A phenylalanine in a short helical stretch, followed closely by two methionines, marks this site on the Halomonas peptidase C-terminal archaeal/bacterial domain-containing protein. The binder is an antibody Fv. All structures and outcomes here are computed predictions of the interface, not measurements.

Target sequence: MRPLSGVLAVTLLLALSGCASPYDPRDRAIELSPGQPHQGLLGPGTDIYVFTLDKPSDVVLESRVAIASSMTVTPNAVLYDAEGNVVRRDWRSGDWENFRIATTLPAGTWYLHVYDDQACFSMMDDDCMEGDRNYEILFEVTELPH

Starting Fv: VH: QVQLQQSDAELVKPGASVKISCKASGYTFDDLSFHWAKQKPEQGLEWIGYIFPGVDEIKYNEKFKGKATLTADKSSSTAYMQLNSLTSEDSAVYFCKRSSSRHWGQGTTLTVSS VL: DIQMTQSPASLSVSVGETVTITCRASENIKKFLAWYQQKQGKSPQLLVYAASKLVDGVPSRFSGSGSGTQYSLKINSLQSEDFGSYYCQHKYGGSYTFGGGTRLEIK

Computed backbone of the complex, before any changes:
């Protein structure tokens, strides 16, 4: 008696219902490596980054924009915890209109959303997207002693 | 093609509230920010505020704090603006737009009349 | 909020003339300024962003300039389709205030 195609269907349905919704940050996040600058191209929505800390750490996250790009992209940042709660925001604490987030974080997985609310935000017909929208993320980690 | 569809014109009495909608079709809603603007007849544009659901951000022009409330519904891809305690000074055309987009919603005419 | 003072409020001009419209911000807005054109009964249309960058498809007779607190939109060799209203808007510091507007009428 092998009746359990319904069990397989239920298991399959549970697996399907466990799939992330479209646009889950974990699905499109790019991993940041400490001490290695990341080159980004700011899209019309958000760029999403992830990093993991093994220990409580002092973290610095900041953007750099080339002078030629400073009028077409002004990176803003929101730092989220793994549960989707906002931990910090910044848009101008760095040089020029760059973000700089310096904070102490526990061990865990952290997400950084980068966007621009001042210049250009659209994938459609916006001529702002014709400009240079390159930016760099600097990520530094200093692990804390016990 | 118009990519933002606003709700129909409203005629309301003083003291009432109204909720204007702006539906975005064909977009990833989390990647959208929505601005709202007011234009009285033969007068200039006023920026009301914006909402960016993808980063949990809402900002208001100080002149409209308490008057306007911005919300969004991901399931219907719709942004909303509620206007409270209406007076004749609130009679205007109200526009939604995506930030920096060439395209605005078609406008919603609000008439506040006894 | 940053205040925007736009002048003149209106102009009556002939086709072929050159027009300059100005906006002054109450503080440095670092070229985060846009210009819009609005035809009667229509939604505004973006012409210029970042003070001087033309939106694709906008005729080259339009030009934006300025920095700090002072900005200008210039229309060379005005055409009949250029009449309507023009607005500046700053996009600096989390607010997006418009100027008072300029009505451009064909004489």

Numbering is sequential along each chain. Binder residues are labelled heavy or light, and all others belong to the target. The starting Fv is the first baseline.

## Variant 1

Heavy L32Y + light K91L is predicted to be beneficial. Heavy Tyr32 rests against Pro44, where leucine made no steady contact. Light Lys91 only grazed Gln118, whereas light Leu91 lies against Phe121, a natural partner for a nonpolar side chain. Either could explain the gain, and both enter the baseline.

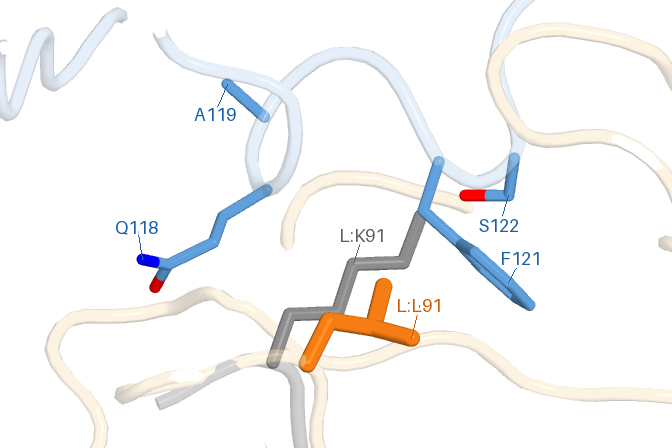
Light K91L near Gln118 and Phe121, with the old side chain gray, the new one orange and target residues blue. In every panel, a dashed line is a polar contact in that particular model; the text counts only contacts that most of the models share.

## Variant 2

Heavy S100D + light Y92F is computed to be strongly unfavorable. No reliable binding arrangement emerges, so explanations are tentative. Heavy Ser100 made backbone hydrogen bonds with Cys120 and Asp125, and a carboxylate may be repelled there. Phenylalanine also lacks the hydroxyl with which light Tyr92 could hydrogen-bond to Glu97.

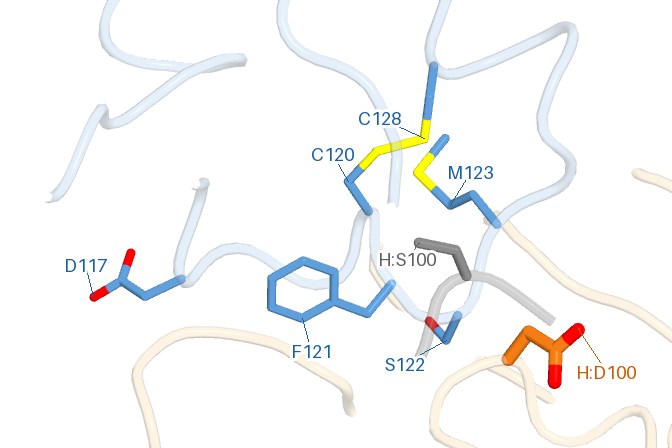
Heavy S100D near Asp117, Cys120 and Phe121.

## Variant 3

Heavy Y32R + light Y92N + G93A comes out far behind in the prediction. The replacements remove the rings that touched Pro44, Trp91 and Glu97, and add a methyl near Trp91 and Gln118. The model cannot place this Fv with confidence. Losing light Tyr92 is shared with the previous variant, but its effect is not isolated.

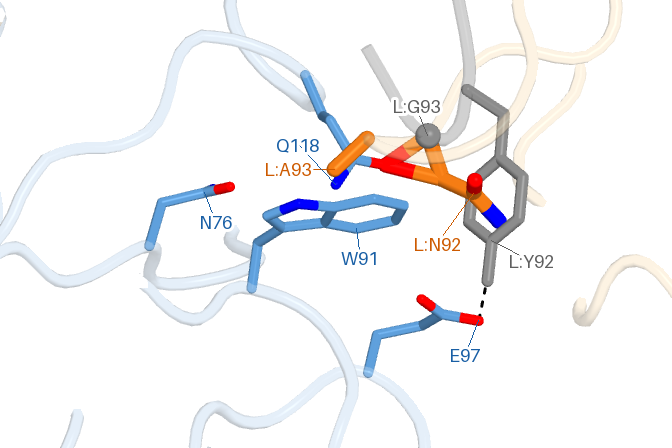
Light Y92N + G93A near Trp91, Glu97 and Gln118.

## Variant 4

Light G94K makes the Fv more likely to bind, by the model. Glycine only brushed Gln118, while lysine hydrogen-bonds to Asn76 and Tyr115 and lies along Trp91. Its long aliphatic stem and terminal amine appear to suit an aromatic surface bordered by polar groups. The replacement joins the baseline.

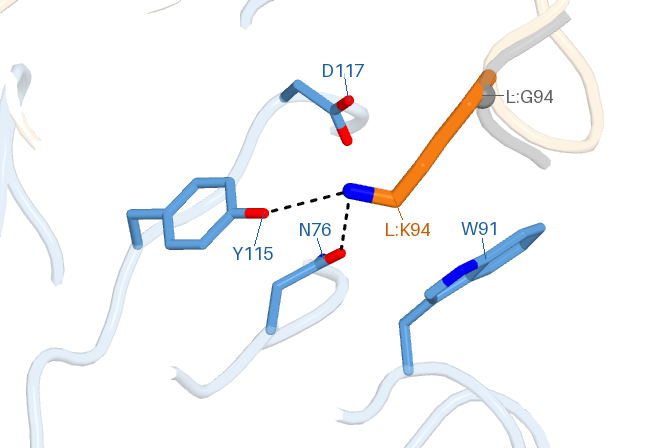
Light G94K near Asn76, Trp91 and Tyr115.

## Variant 5

Heavy D56I + light V55H + K94V is predicted to be strongly deleterious. Light Val94 still touches Trp91 but cannot hydrogen-bond to Asn76 or Tyr115. Heavy Ile56 gives up the aspartate's bonds to Tyr80 and Arg89, and its neighbors lose bonds to Arg89 and Tyr115. Light His55 gains only a faint contact with Met124. The combined polar losses probably explain the decline.

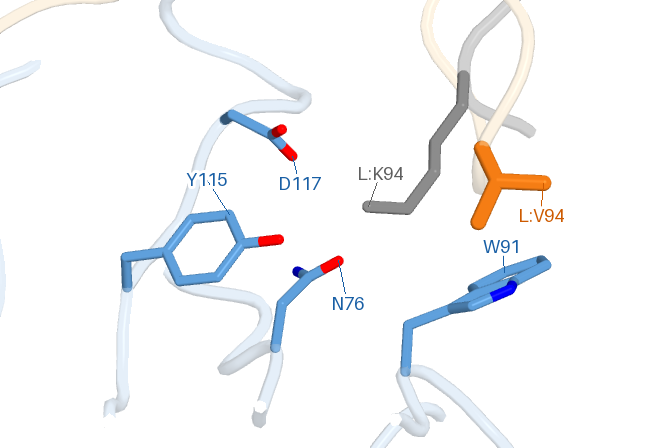
Light K94V near Asn76, Trp91 and Tyr115.

## Variant 6

Light K31L + D56L + G93Q comes out ahead in the prediction. Light Gln93 lies against Trp91 and Arg92, which glycine hardly reached. Light Leu31 keeps the Met71 contact without a charge, and light Leu56 skims Met124. The Fv also shifts, bringing light Ala34 onto Phe121 and letting heavy Ser100 bond to the Asp117 backbone. The gain cannot be divided among the replacements, and all three are carried forward.

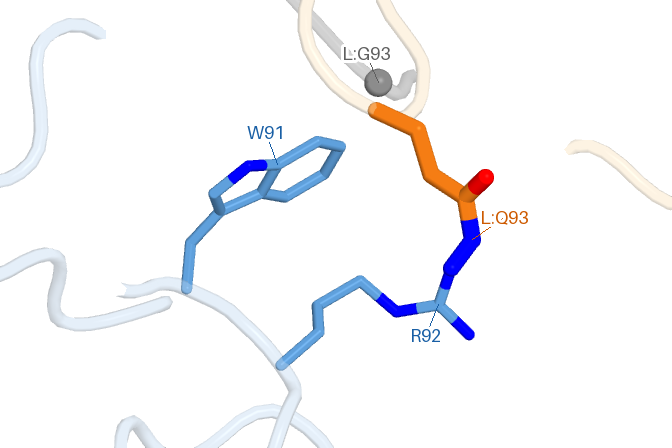
Light G93Q near Trp91 and Arg92.

## Variant 7

Heavy S99N is predicted to be neutral, leaving the baseline unchanged. Serine hydrogen-bonds to Asp117, and asparagine bonds to that residue's backbone instead. Either small polar side chain seems adequate, although the Fv shifts and loses some contact with Met71 and Phe121.

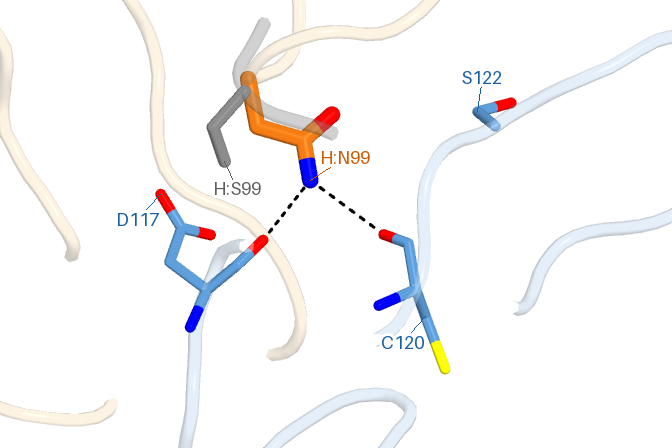
Heavy S99N near Asp117, Cys120 and Ser122.

## Variant 8

Light F32R comes out level with the baseline and is not retained. Phenylalanine lay against Met71 and Gln118, whereas arginine forms a salt bridge with Glu97 and hydrogen bonds to Thr74 and the Met71 backbone. These gains may be offset by the lost ring contacts and a broken salt bridge between heavy Glu57 and Arg89.

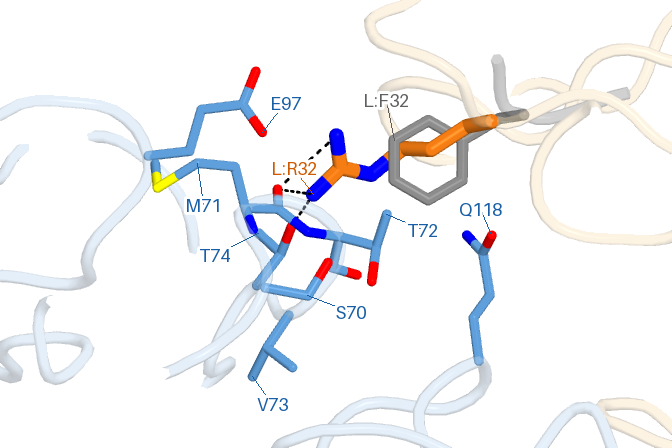
Light F32R near Met71, Thr74, Glu97 and Gln118.

## Variant 9

Heavy S99N + light L56D is computed to be neither favorable nor unfavorable, so the baseline stands. Heavy Asn99 engages both the side chain and backbone of Asp117. The restored light Asp56 touches Met124, which leucine only skimmed. Neither added contact yields a net advantage.

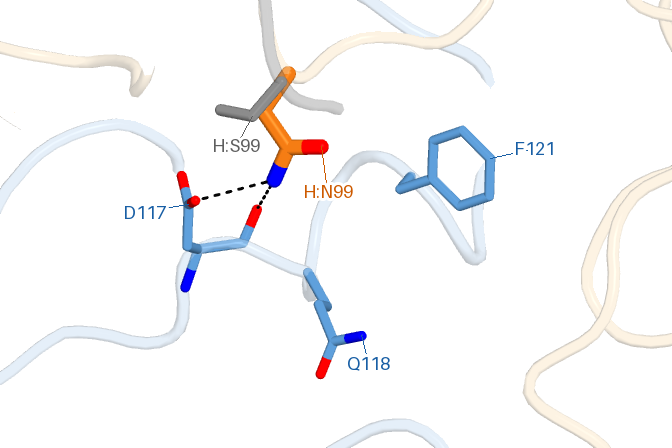
Heavy S99N near Asp117, Gln118 and Phe121.

## Variant 10

With heavy G54A + light K30N + Q93Y, the model finds binding less likely. Heavy Ala54 gains a backbone hydrogen bond to Tyr80, and light Tyr93 keeps the contacts with Trp91 and Arg92. Light Asn30 escapes the like charge of Arg92 but forfeits the Glu97 salt bridge. That loss may contribute, as may a shift that exchanges some light-chain contacts with Phe121 for heavy-chain ones.

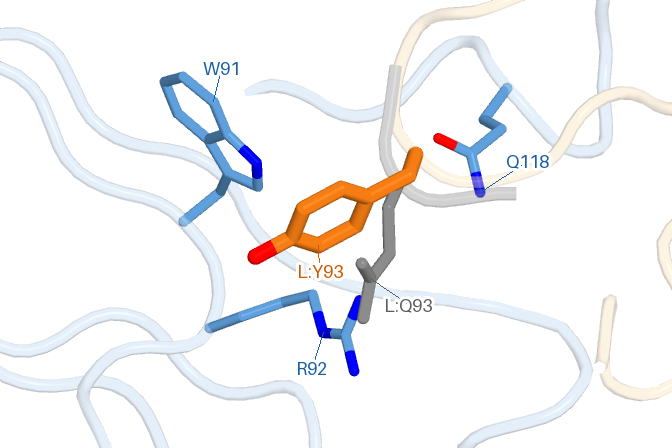
Light Q93Y near Trp91, Arg92 and Gln118.

## Variant 11

Heavy R102H is neutral in the prediction and is set aside. Histidine reaches Met124, where arginine had no steady partner. However, heavy Asp31 loses its backbone bond with Gly45, and light Phe32 leaves Met71 and Gln118, perhaps cancelling the gain.

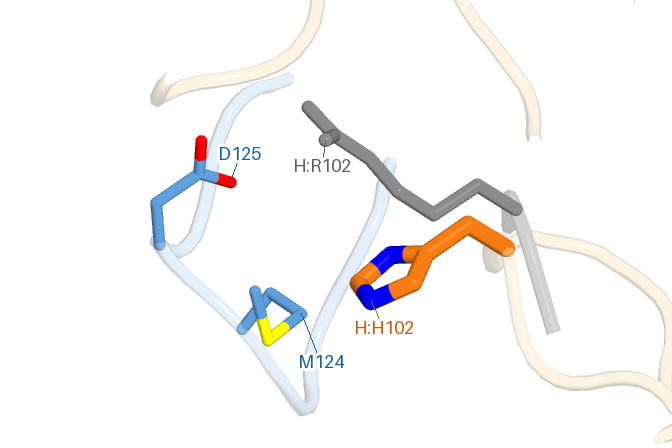
Heavy R102H near Met124 and Asp125.

## Variant 12

Light Q93S comes out neither ahead nor behind in the model, and glutamine stays. The shorter serine scarcely reaches Trp91 and Arg92, while the Fv shifts and light Tyr92 gains a backbone bond to Arg92. The glutamine's contacts therefore appear dispensable.

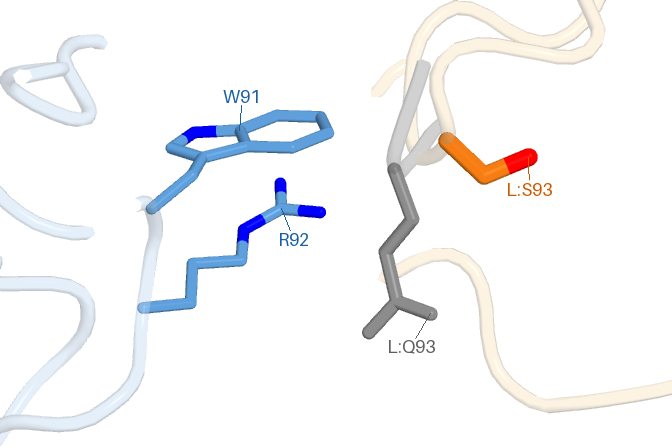
Light Q93S near Trp91 and Arg92.

## Variant 13

Heavy F52R is computed to be unfavorable. Phenylalanine sat against Tyr115 and Asp117. Arginine keeps the Tyr115 contact, forms a salt bridge with Asp117, and hydrogen-bonds to Thr46 and the Gly45 backbone. Yet the Fv moves, breaking the bonds from heavy Asp31 to Gly45, heavy Glu57 to Arg89 and heavy Ser100 to Asp117. Disturbing this network may cost more than the new bonds supply.

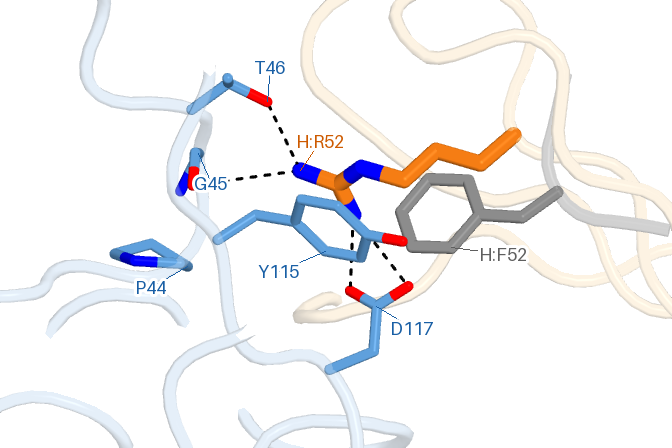
Heavy F52R near Gly45, Thr46, Tyr115 and Asp117.

## Variant 14

Heavy S100Y + light Y49I + A50I is predicted to be neutral and is not adopted. Where serine bonded to the Asp117 backbone, heavy Tyr100 spreads across Pro44, Cys120 and Cys128 and hydrogen-bonds to Gly43, Asp116 and Arg133. Light Ile50 newly reaches Thr72. Light Ile49 keeps Met123 but loses the tyrosine's contacts with Phe121 and Ser122, so gains and losses may balance. Heavy position 100 seems able to accept bulk when the Fv shifts.

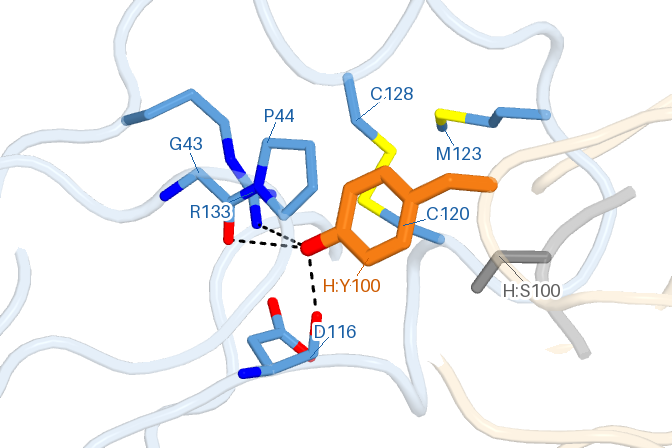
Heavy S100Y near Gly43, Pro44, Asp116, Cys120 and Arg133.

## Variant 15

Heavy I58T + light L56D leaves the Fv about as likely to bind, by the model, and the baseline holds. Heavy position 58 has no steady target contact with either side chain, and light Asp56 drops only a marginal one with Met124. Together with variant 9, this suggests that light Leu56 contributes little.

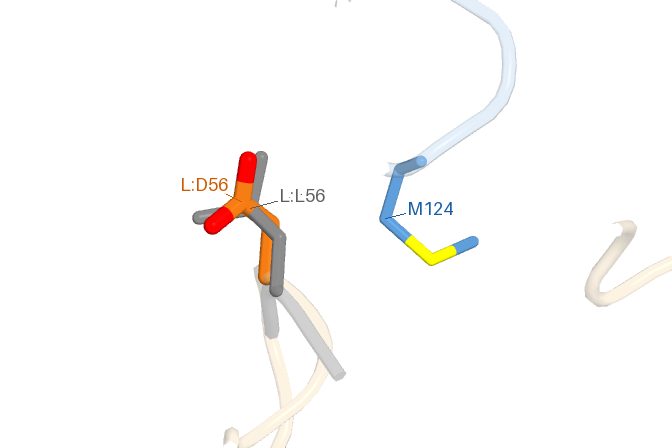
Light L56D near Met124.

## Variant 16

The predicted effect of heavy F34M + S99N is neutral, and neither replacement is kept. Heavy position 34 makes no steady contact before or after. Heavy Asn99 again engages Asp117 more extensively than serine does, while contacts with Gly45 and Phe121 are lost elsewhere.

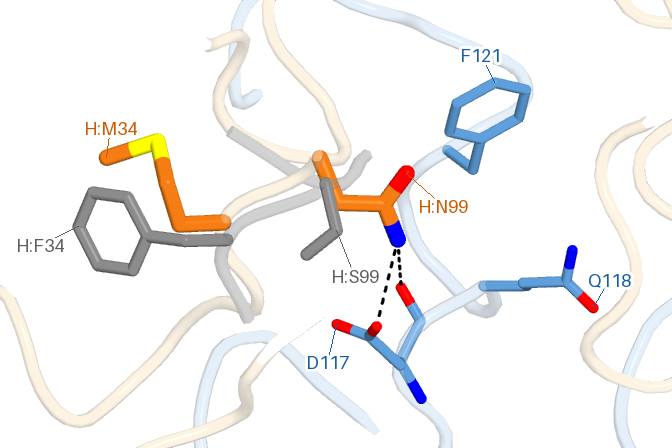
Heavy F34M + S99N, shown with Asp117, Gln118 and Phe121.

## Variant 17

Heavy F52W comes out behind in the prediction. Tryptophan keeps the contacts with Tyr115 and Asp117 and extends to Thr46 and Asp116. As with arginine here, however, heavy Asp31 loses its backbone bond with Gly45. Both results suggest that reaching toward Thr46 unsettles the neighboring loop contact.

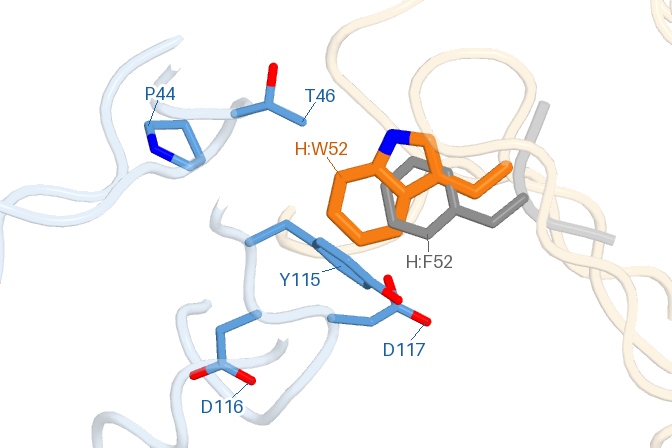
Heavy F52W near Thr46, Tyr115, Asp116 and Asp117.

## Final design and site preferences

The best design is variant 6, which carries heavy L32Y and light K31L + D56L + K91L + G93Q + G94K. It comes out far ahead of the starting Fv in the prediction, and its modelled interface is moderately confident.

Final Fv: VH: QVQLQQSDAELVKPGASVKISCKASGYTFDDYSFHWAKQKPEQGLEWIGYIFPGVDEIKYNEKFKGKATLTADKSSSTAYMQLNSLTSEDSAVYFCKRSSSRHWGQGTTLTVSS VL: DIQMTQSPASLSVSVGETVTITCRASENIKLFLAWYQQKQGKSPQLLVYAASKLVLGVPSRFSGSGSGTQYSLKINSLQSEDFGSYYCQHLYQKSYTFGGGTRLEIK

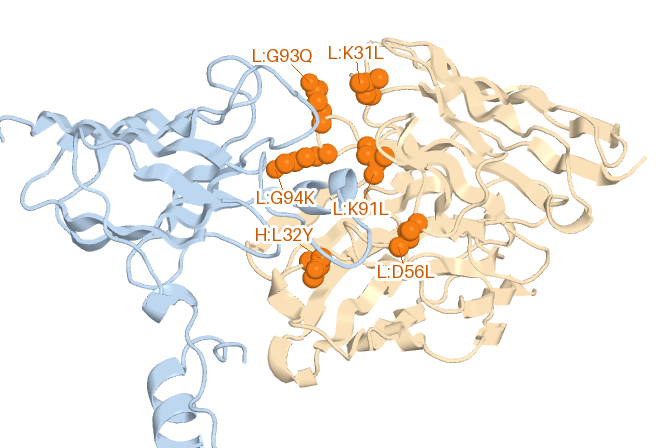
The final complex, with the target pale blue, the binder pale orange and side chains that differ from the start as orange spheres.

The predictions favor nonpolar cover for Phe121, supplied by light Leu91, Tyr49, Leu46 and Ala34, and an aromatic heavy Tyr32 against Pro44. The clearest single gain is light Lys94, whose long side chain lies along Trp91 and donates a hydrogen bond to Asn76. Phenylalanine is preferred at heavy position 52, against Tyr115. Acidic heavy Asp56 and Glu57 serve Tyr80, Arg89 and Tyr115, small polar heavy Ser33, Ser99 and Ser100 bond to Asp117, and light Lys30 pairs with Glu97. Light positions 32, 56 and 93 appear more tolerant.

The predictions argue against arginine or tryptophan at heavy position 52. With less certainty, because these changes come in combinations, they also disfavor an acid at heavy position 100, loss of light Tyr92 or Lys30, and nonpolar replacements of heavy Asp56 or light Lys94. Added contacts bring no predicted benefit in several variants that give up established ones.